Scientist: How does a nanobody grip a surface that mixes charged, aromatic and small nonpolar side chains across helices, strands and loops? That is the problem posed by this site on a bacterial plasmid stabilization protein.

The target sequence is MYAVKWTETATGLLEAISDKRVQRGIYARAGQLAHSPEDQGKPLVSELAGFRSVRAAGQKYRIVYRVQRQDVIVVVVAVGRRKHGDAADIYALARRLLKQRLVPVPTQRAKK

The starting binder is EVQLVESGGGLVQAGGSLRLSCAASGFTFELYDMGWYRQAPGKQRVVVASILMHGRTTYANSVKGRFTISRDNAKNTVYLQMNSLKPEDTAVYYCARETLAGDSLRVSWGQGTQVTVSS

Colleague: The structures and every rise or fall in binding are computed, with no measurement to confirm them. Numbering runs sequentially along each chain, without an antibody scheme. Each round alters the reference, meaning the best design so far.

Scientist: Does L52->I with R56->S, in CDR2, raise, lower or preserve binding?

Colleague: It is predicted to preserve it, so the reference stays. Both original residues rest against target A3. Isoleucine keeps that contact and adds target V4, while serine makes no lasting contact. Their separate effects are unknown.

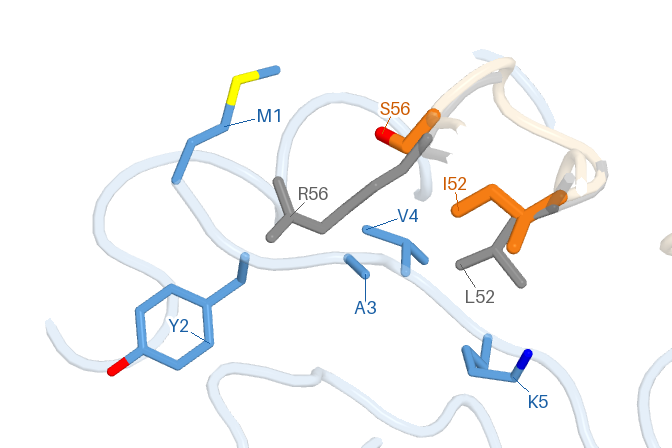
L52->I and R56->S near target A3 and V4, with old side chains gray, new ones orange and target residues blue. These views use one predicted model apiece and draw its polar contacts as dashes; the discussion ignores those that don't recur across predictions.

Scientist: What does D33->L, in CDR1, do to binding?

Colleague: It severely impairs predicted binding. Aspartate forms a salt bridge with target K5, and the variant has no reliable pose, plausibly because leucine cannot pair with that charge.

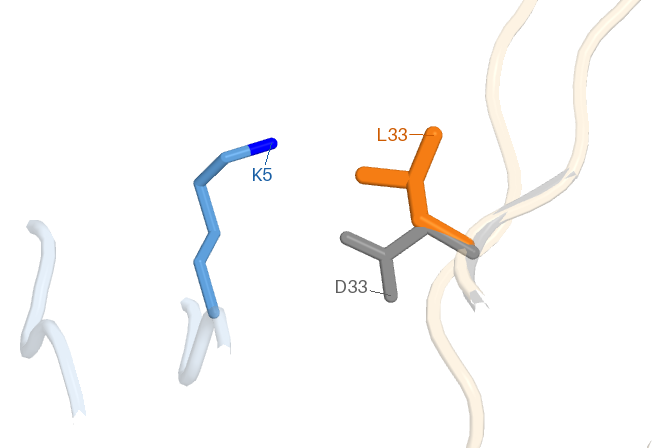
D33->L overlaid on the earlier pose, beside target K5.

Scientist: Would L52->N with H54->L bind better or worse than the reference?

Colleague: Far worse, by prediction. Binder L52 meets target A3, while H54 lies against target V4, Y27, A30 and G31 and hydrogen-bonds to W6. The variant cannot be placed with confidence, and this round cannot apportion the blame.

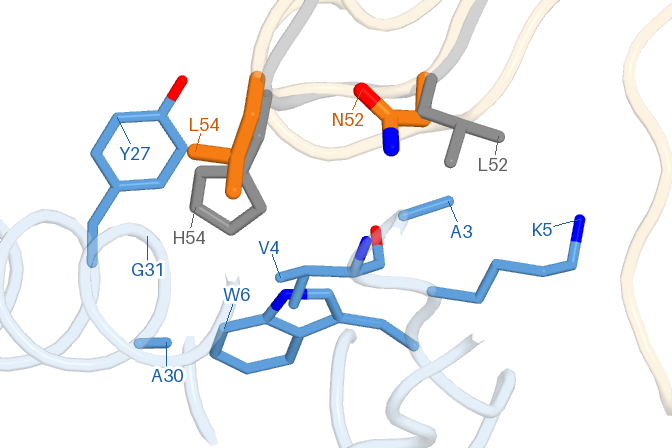
L52->N and H54->L overlaid on the earlier pose, near target A3, W6 and Y27.

Scientist: Is L100->I, in CDR3, harmful or helpful?

Colleague: Harmful, the predictions suggest. Both isomers touch target K5 and T7 and share a backbone hydrogen bond with E8. The variant even gains contacts elsewhere, so the contacts don't explain the loss.

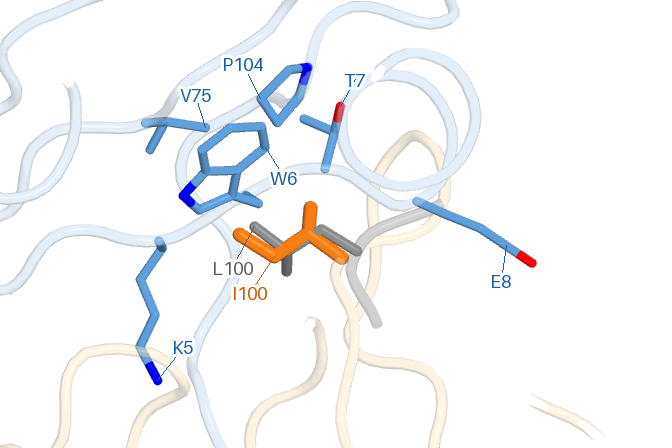
L100->I near target K5, T7 and E8.

Scientist: What is the net effect of R56->T?

Colleague: A net gain in predicted binding, and this becomes the reference. Arginine leans on target A3, whereas threonine only grazes it. A shorter side chain may cost less to hold still, but the contacts offer no clear reason.

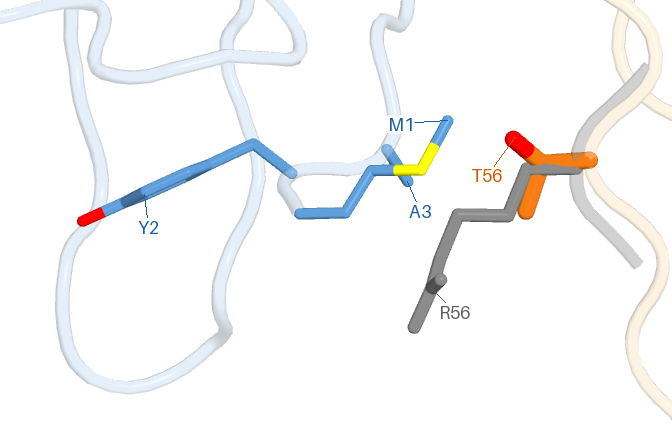
R56->T beside target M1, Y2 and A3.

Scientist: Does R106->Y, in CDR3, raise, lower or preserve binding?

Colleague: It lowers modelled binding. The salt bridge to target E8 gives way to contact with target R109, and binder W109 picks up target A110. These additions apparently fail to replace a positive charge near E8.

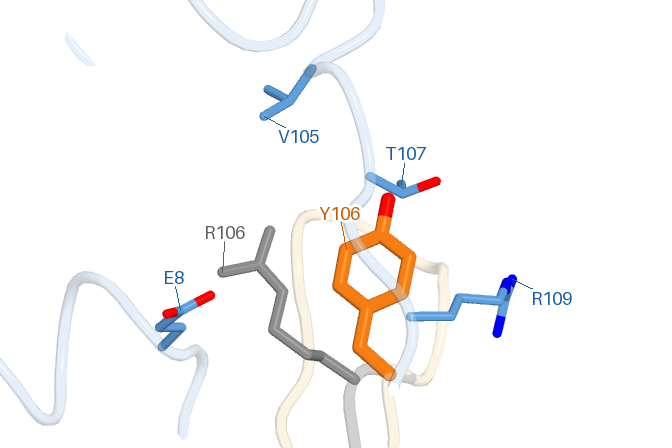
R106->Y near target E8 and R109.

Scientist: Explain what L52->R does.

Colleague: It is predicted to impair binding greatly. Leucine's contact with target A3 gives way to an uncertain pose. A long, charged side chain probably suits this small nonpolar spot poorly.

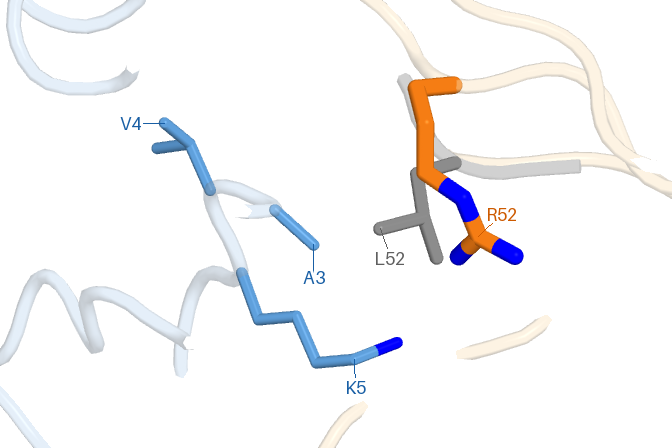
L52->R near target A3, V4 and K5.

Scientist: Would T56->Y bind better or worse?

Colleague: Neither; it is expected to bind about the same. Tyrosine lies against target M1 and A3, where threonine only brushes A3, but the added contact brings no evident benefit. T56 stays.

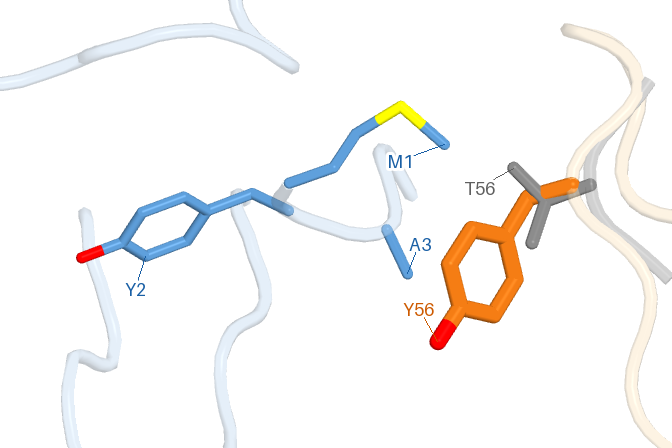
T56->Y beside target M1 and A3.

Scientist: Is the binder's F27->Y harmful or helpful?

Colleague: Neither, as computed, so it is not kept. Neither ring steadily engages the target from this CDR1 position. Binder L100 loses its contact with target T7, at no apparent cost.

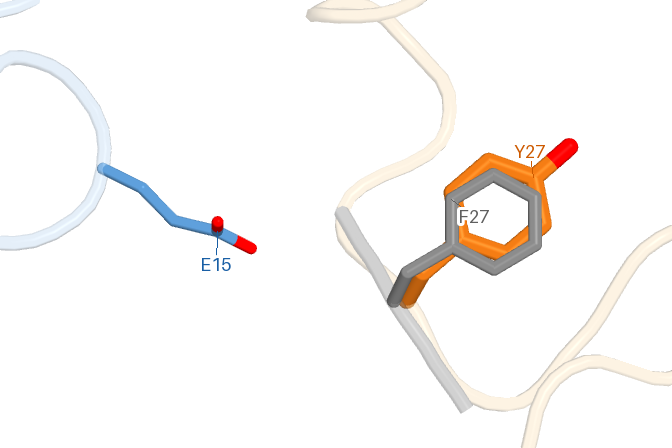
Binder F27->Y shown with target E15.

Scientist: What is the net effect of T99->S, in CDR3?

Colleague: No net effect is predicted, and T99 remains. Threonine skims target E8 and serine sits more fully against it, suggesting that the methyl group matters little.

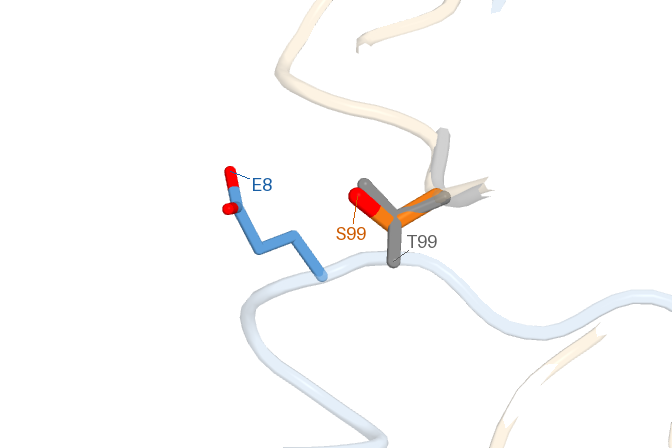
T99->S beside target E8.

Scientist: Does L31->Y, in CDR1, raise, lower or preserve binding?

Colleague: It raises predicted binding and joins T56 in the reference. Tyrosine keeps leucine's contacts with the target's helical residues L14, E15 and Y27, and also reaches Q23 with a hydrogen bond. The ring seems to preserve the packing while its hydroxyl finds a polar partner.

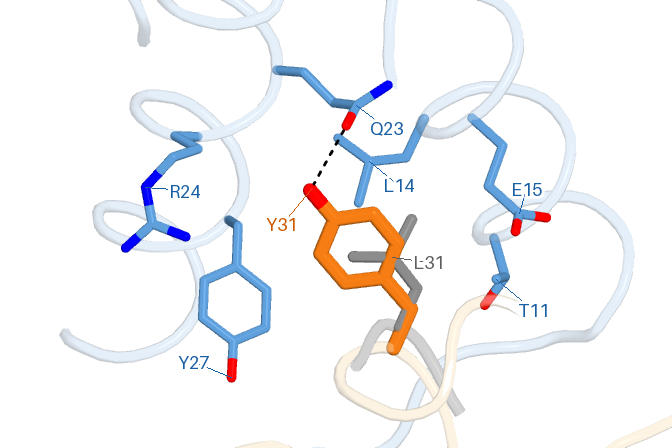
L31->Y among target L14, E15, Q23 and Y27.

Scientist: What does R106->K do to binding?

Colleague: It leaves computed binding about unchanged, so arginine stays. Lysine retains the salt bridge to target E8, consistent with either positive residue serving. New contacts from binder T99 to the E8 backbone and from binder L100 to target V75 bring no clear advantage.

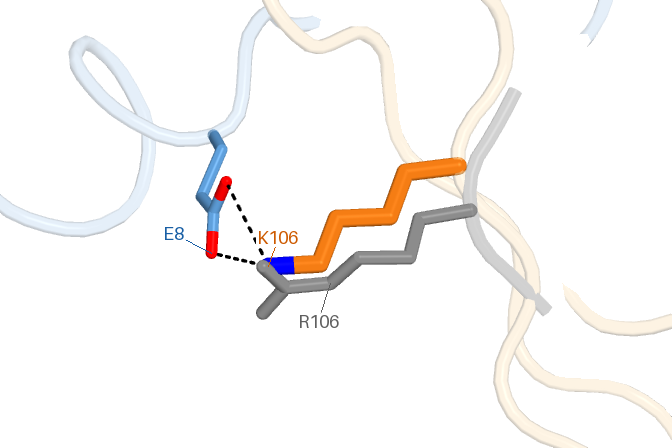
R106->K beside target E8.

Scientist: Would H54->L alone bind better or worse?

Colleague: Far worse than the reference, by prediction. Leucine still meets target V4 and Y27 but loses A30, G31 and the hydrogen bond to W6. This pocket appears to need histidine's flat shape and polar nitrogens.

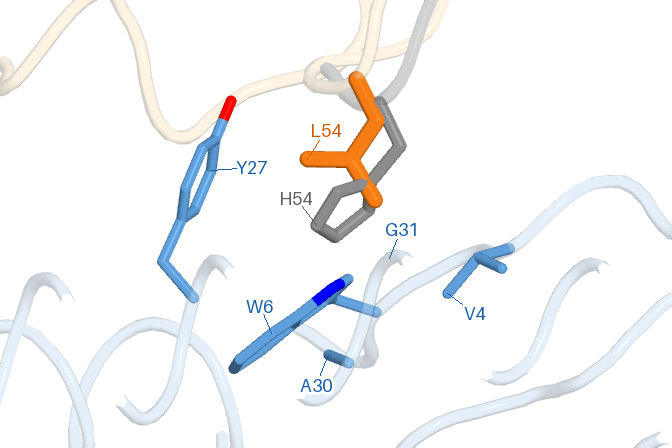
H54->L among target V4, W6, Y27, A30 and G31.

Scientist: Is M53->W with G102->W harmful or helpful?

Colleague: Very harmful, the predictions indicate. In CDR2, M53 nestles against target W6 and Y27, its backbone hydrogen-bonding to Y27, while G102 in CDR3 has no stable contact. No dependable pose emerges, and either bulky swap could be responsible.

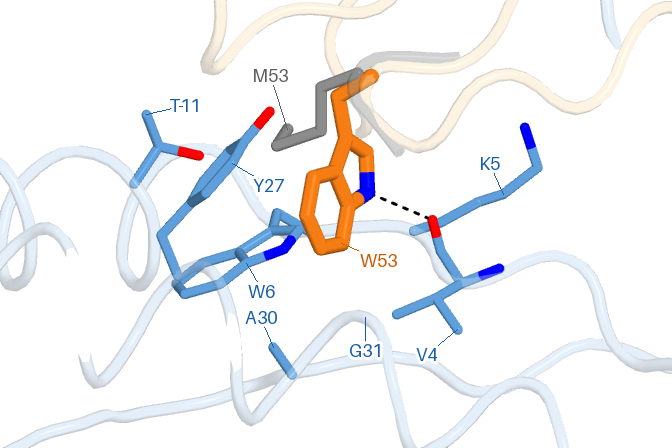
M53->W near target W6 and Y27.

Scientist: What is the net effect of L100->A?

Colleague: A large net loss in predicted binding. The backbone hydrogen bond with target E8 survives, but the packing against target K5 disappears. Alanine is probably too short to cover that lysine's hydrocarbon stem.

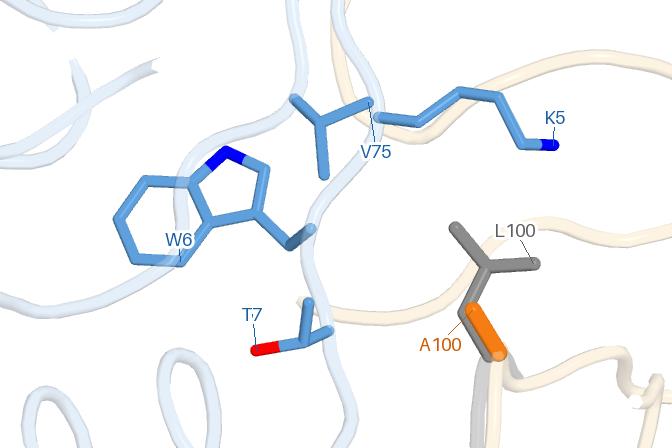
L100->A near target K5 and T7.

Scientist: Does D33->Y raise, lower or preserve binding?

Colleague: It sharply lowers expected binding, leaving no trustworthy pose. Like leucine, tyrosine cannot reproduce the salt bridge to target K5, which points to a need for the negative charge.

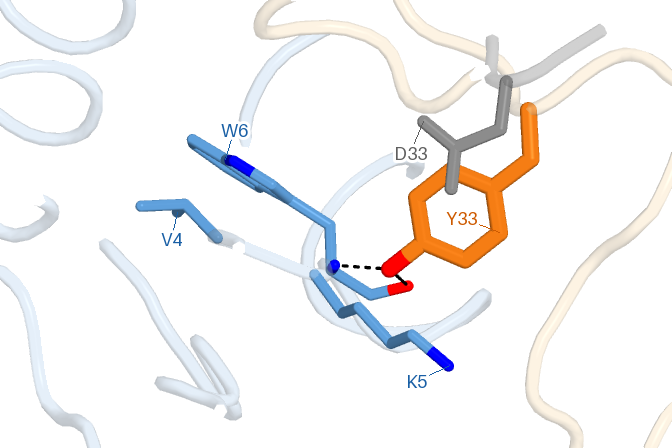
D33->Y near target V4, K5 and W6.

Scientist: Explain what M53->W does by itself.

Colleague: It greatly impairs modelled binding. Tryptophan still touches target W6 and Y27 but spreads onto V4, A30 and G31, and the pose shifts. Despite new contacts elsewhere, binder H54 loses its hydrogen bond to W6 and its packing with Y27 and A30. The larger ring seems to crowd histidine out of place.

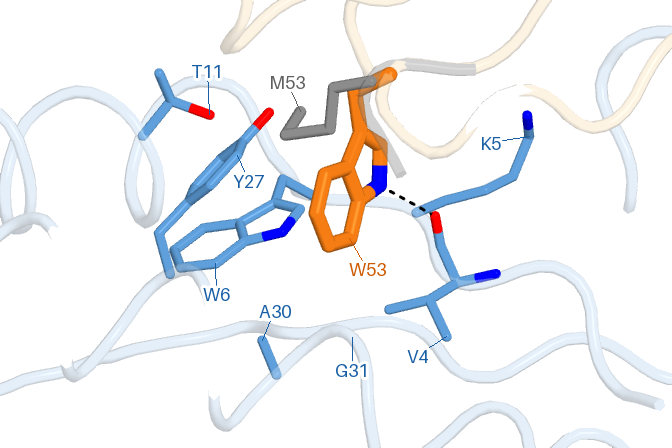
M53->W among target V4, W6, Y27, A30 and G31.

Scientist: Would Y32->H, in CDR1, with R106->K bind better or worse?

Colleague: Better, by prediction, and both swaps enter the reference. Histidine gives up tyrosine's hydrogen bond to target E15 and keeps only a trace of its contact with T11. Lysine here just brushes target E8, where arginine forms a salt bridge. These thinner contacts don't explain the gain. Lysine alone is about neutral, which implicates either histidine or the combination.

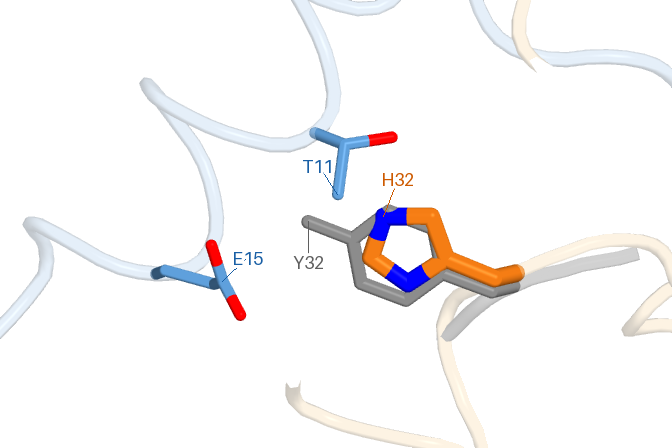
Y32->H near target T11 and E15.

Scientist: Is M53->L harmful or helpful?

Colleague: Harmful, as computed, so methionine stays. Leucine retains the contacts with target W6 and Y27, including the backbone hydrogen bond. Methionine's unbranched chain may fit better, though the contacts don't show why.

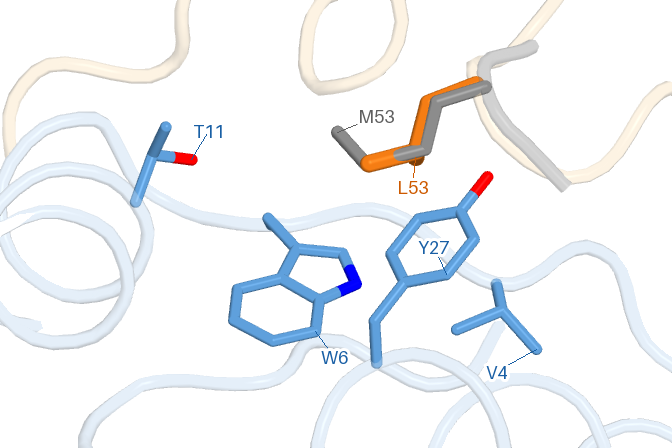
M53->L beside target W6 and Y27.

Scientist: Which design ranks highest overall?

Colleague: The one carrying L31->Y, Y32->H, R56->T and R106->K. It is predicted to bind far better than the start, with a confidently modelled interface.

Its sequence is EVQLVESGGGLVQAGGSLRLSCAASGFTFEYHDMGWYRQAPGKQRVVVASILMHGTTTYANSVKGRFTISRDNAKNTVYLQMNSLKPEDTAVYYCARETLAGDSLKVSWGQGTQVTVSS

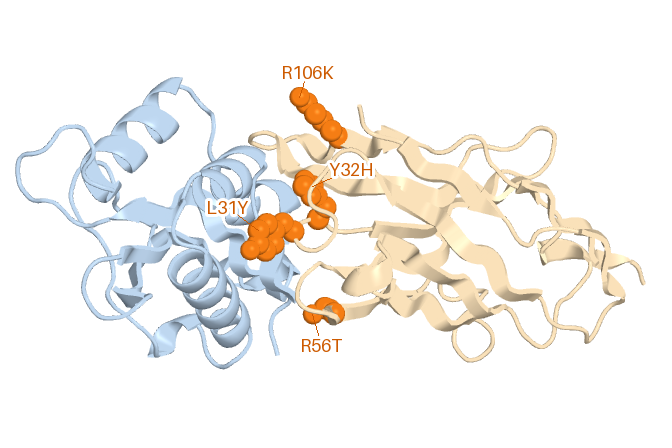
The final complex, with the target pale blue, the binder pale orange and side chains that differ from the start as orange spheres.

Scientist: So what does this target want from a binder?

Colleague: The predictions favor meeting target K5 in two ways, with the charge of binder D33 and the nonpolar side chain of L100, whose backbone also bonds to target E8. Around target W6 and Y27, they favor a flexible methionine at binder position 53 and a hydrogen-bonding histidine at 54.

They also favor tyrosine at binder position 31 to reach target Q23, a medium nonpolar residue at 52 and a positive one at 106, with H32 and K106 doing well as a pair. Threonine or tyrosine serves at 56. In the final model, binder T28 and E30 pair with target E15 and R24, respectively, though no swap tests them.

They argue against uncharged replacements at 33, arginine at 52, leucine or tryptophan at 53, leucine at 54, alanine or isoleucine at 100, and tyrosine at 106. Extra contact alone is a poor guide to predicted binding here, especially when it displaces a well-seated neighbor.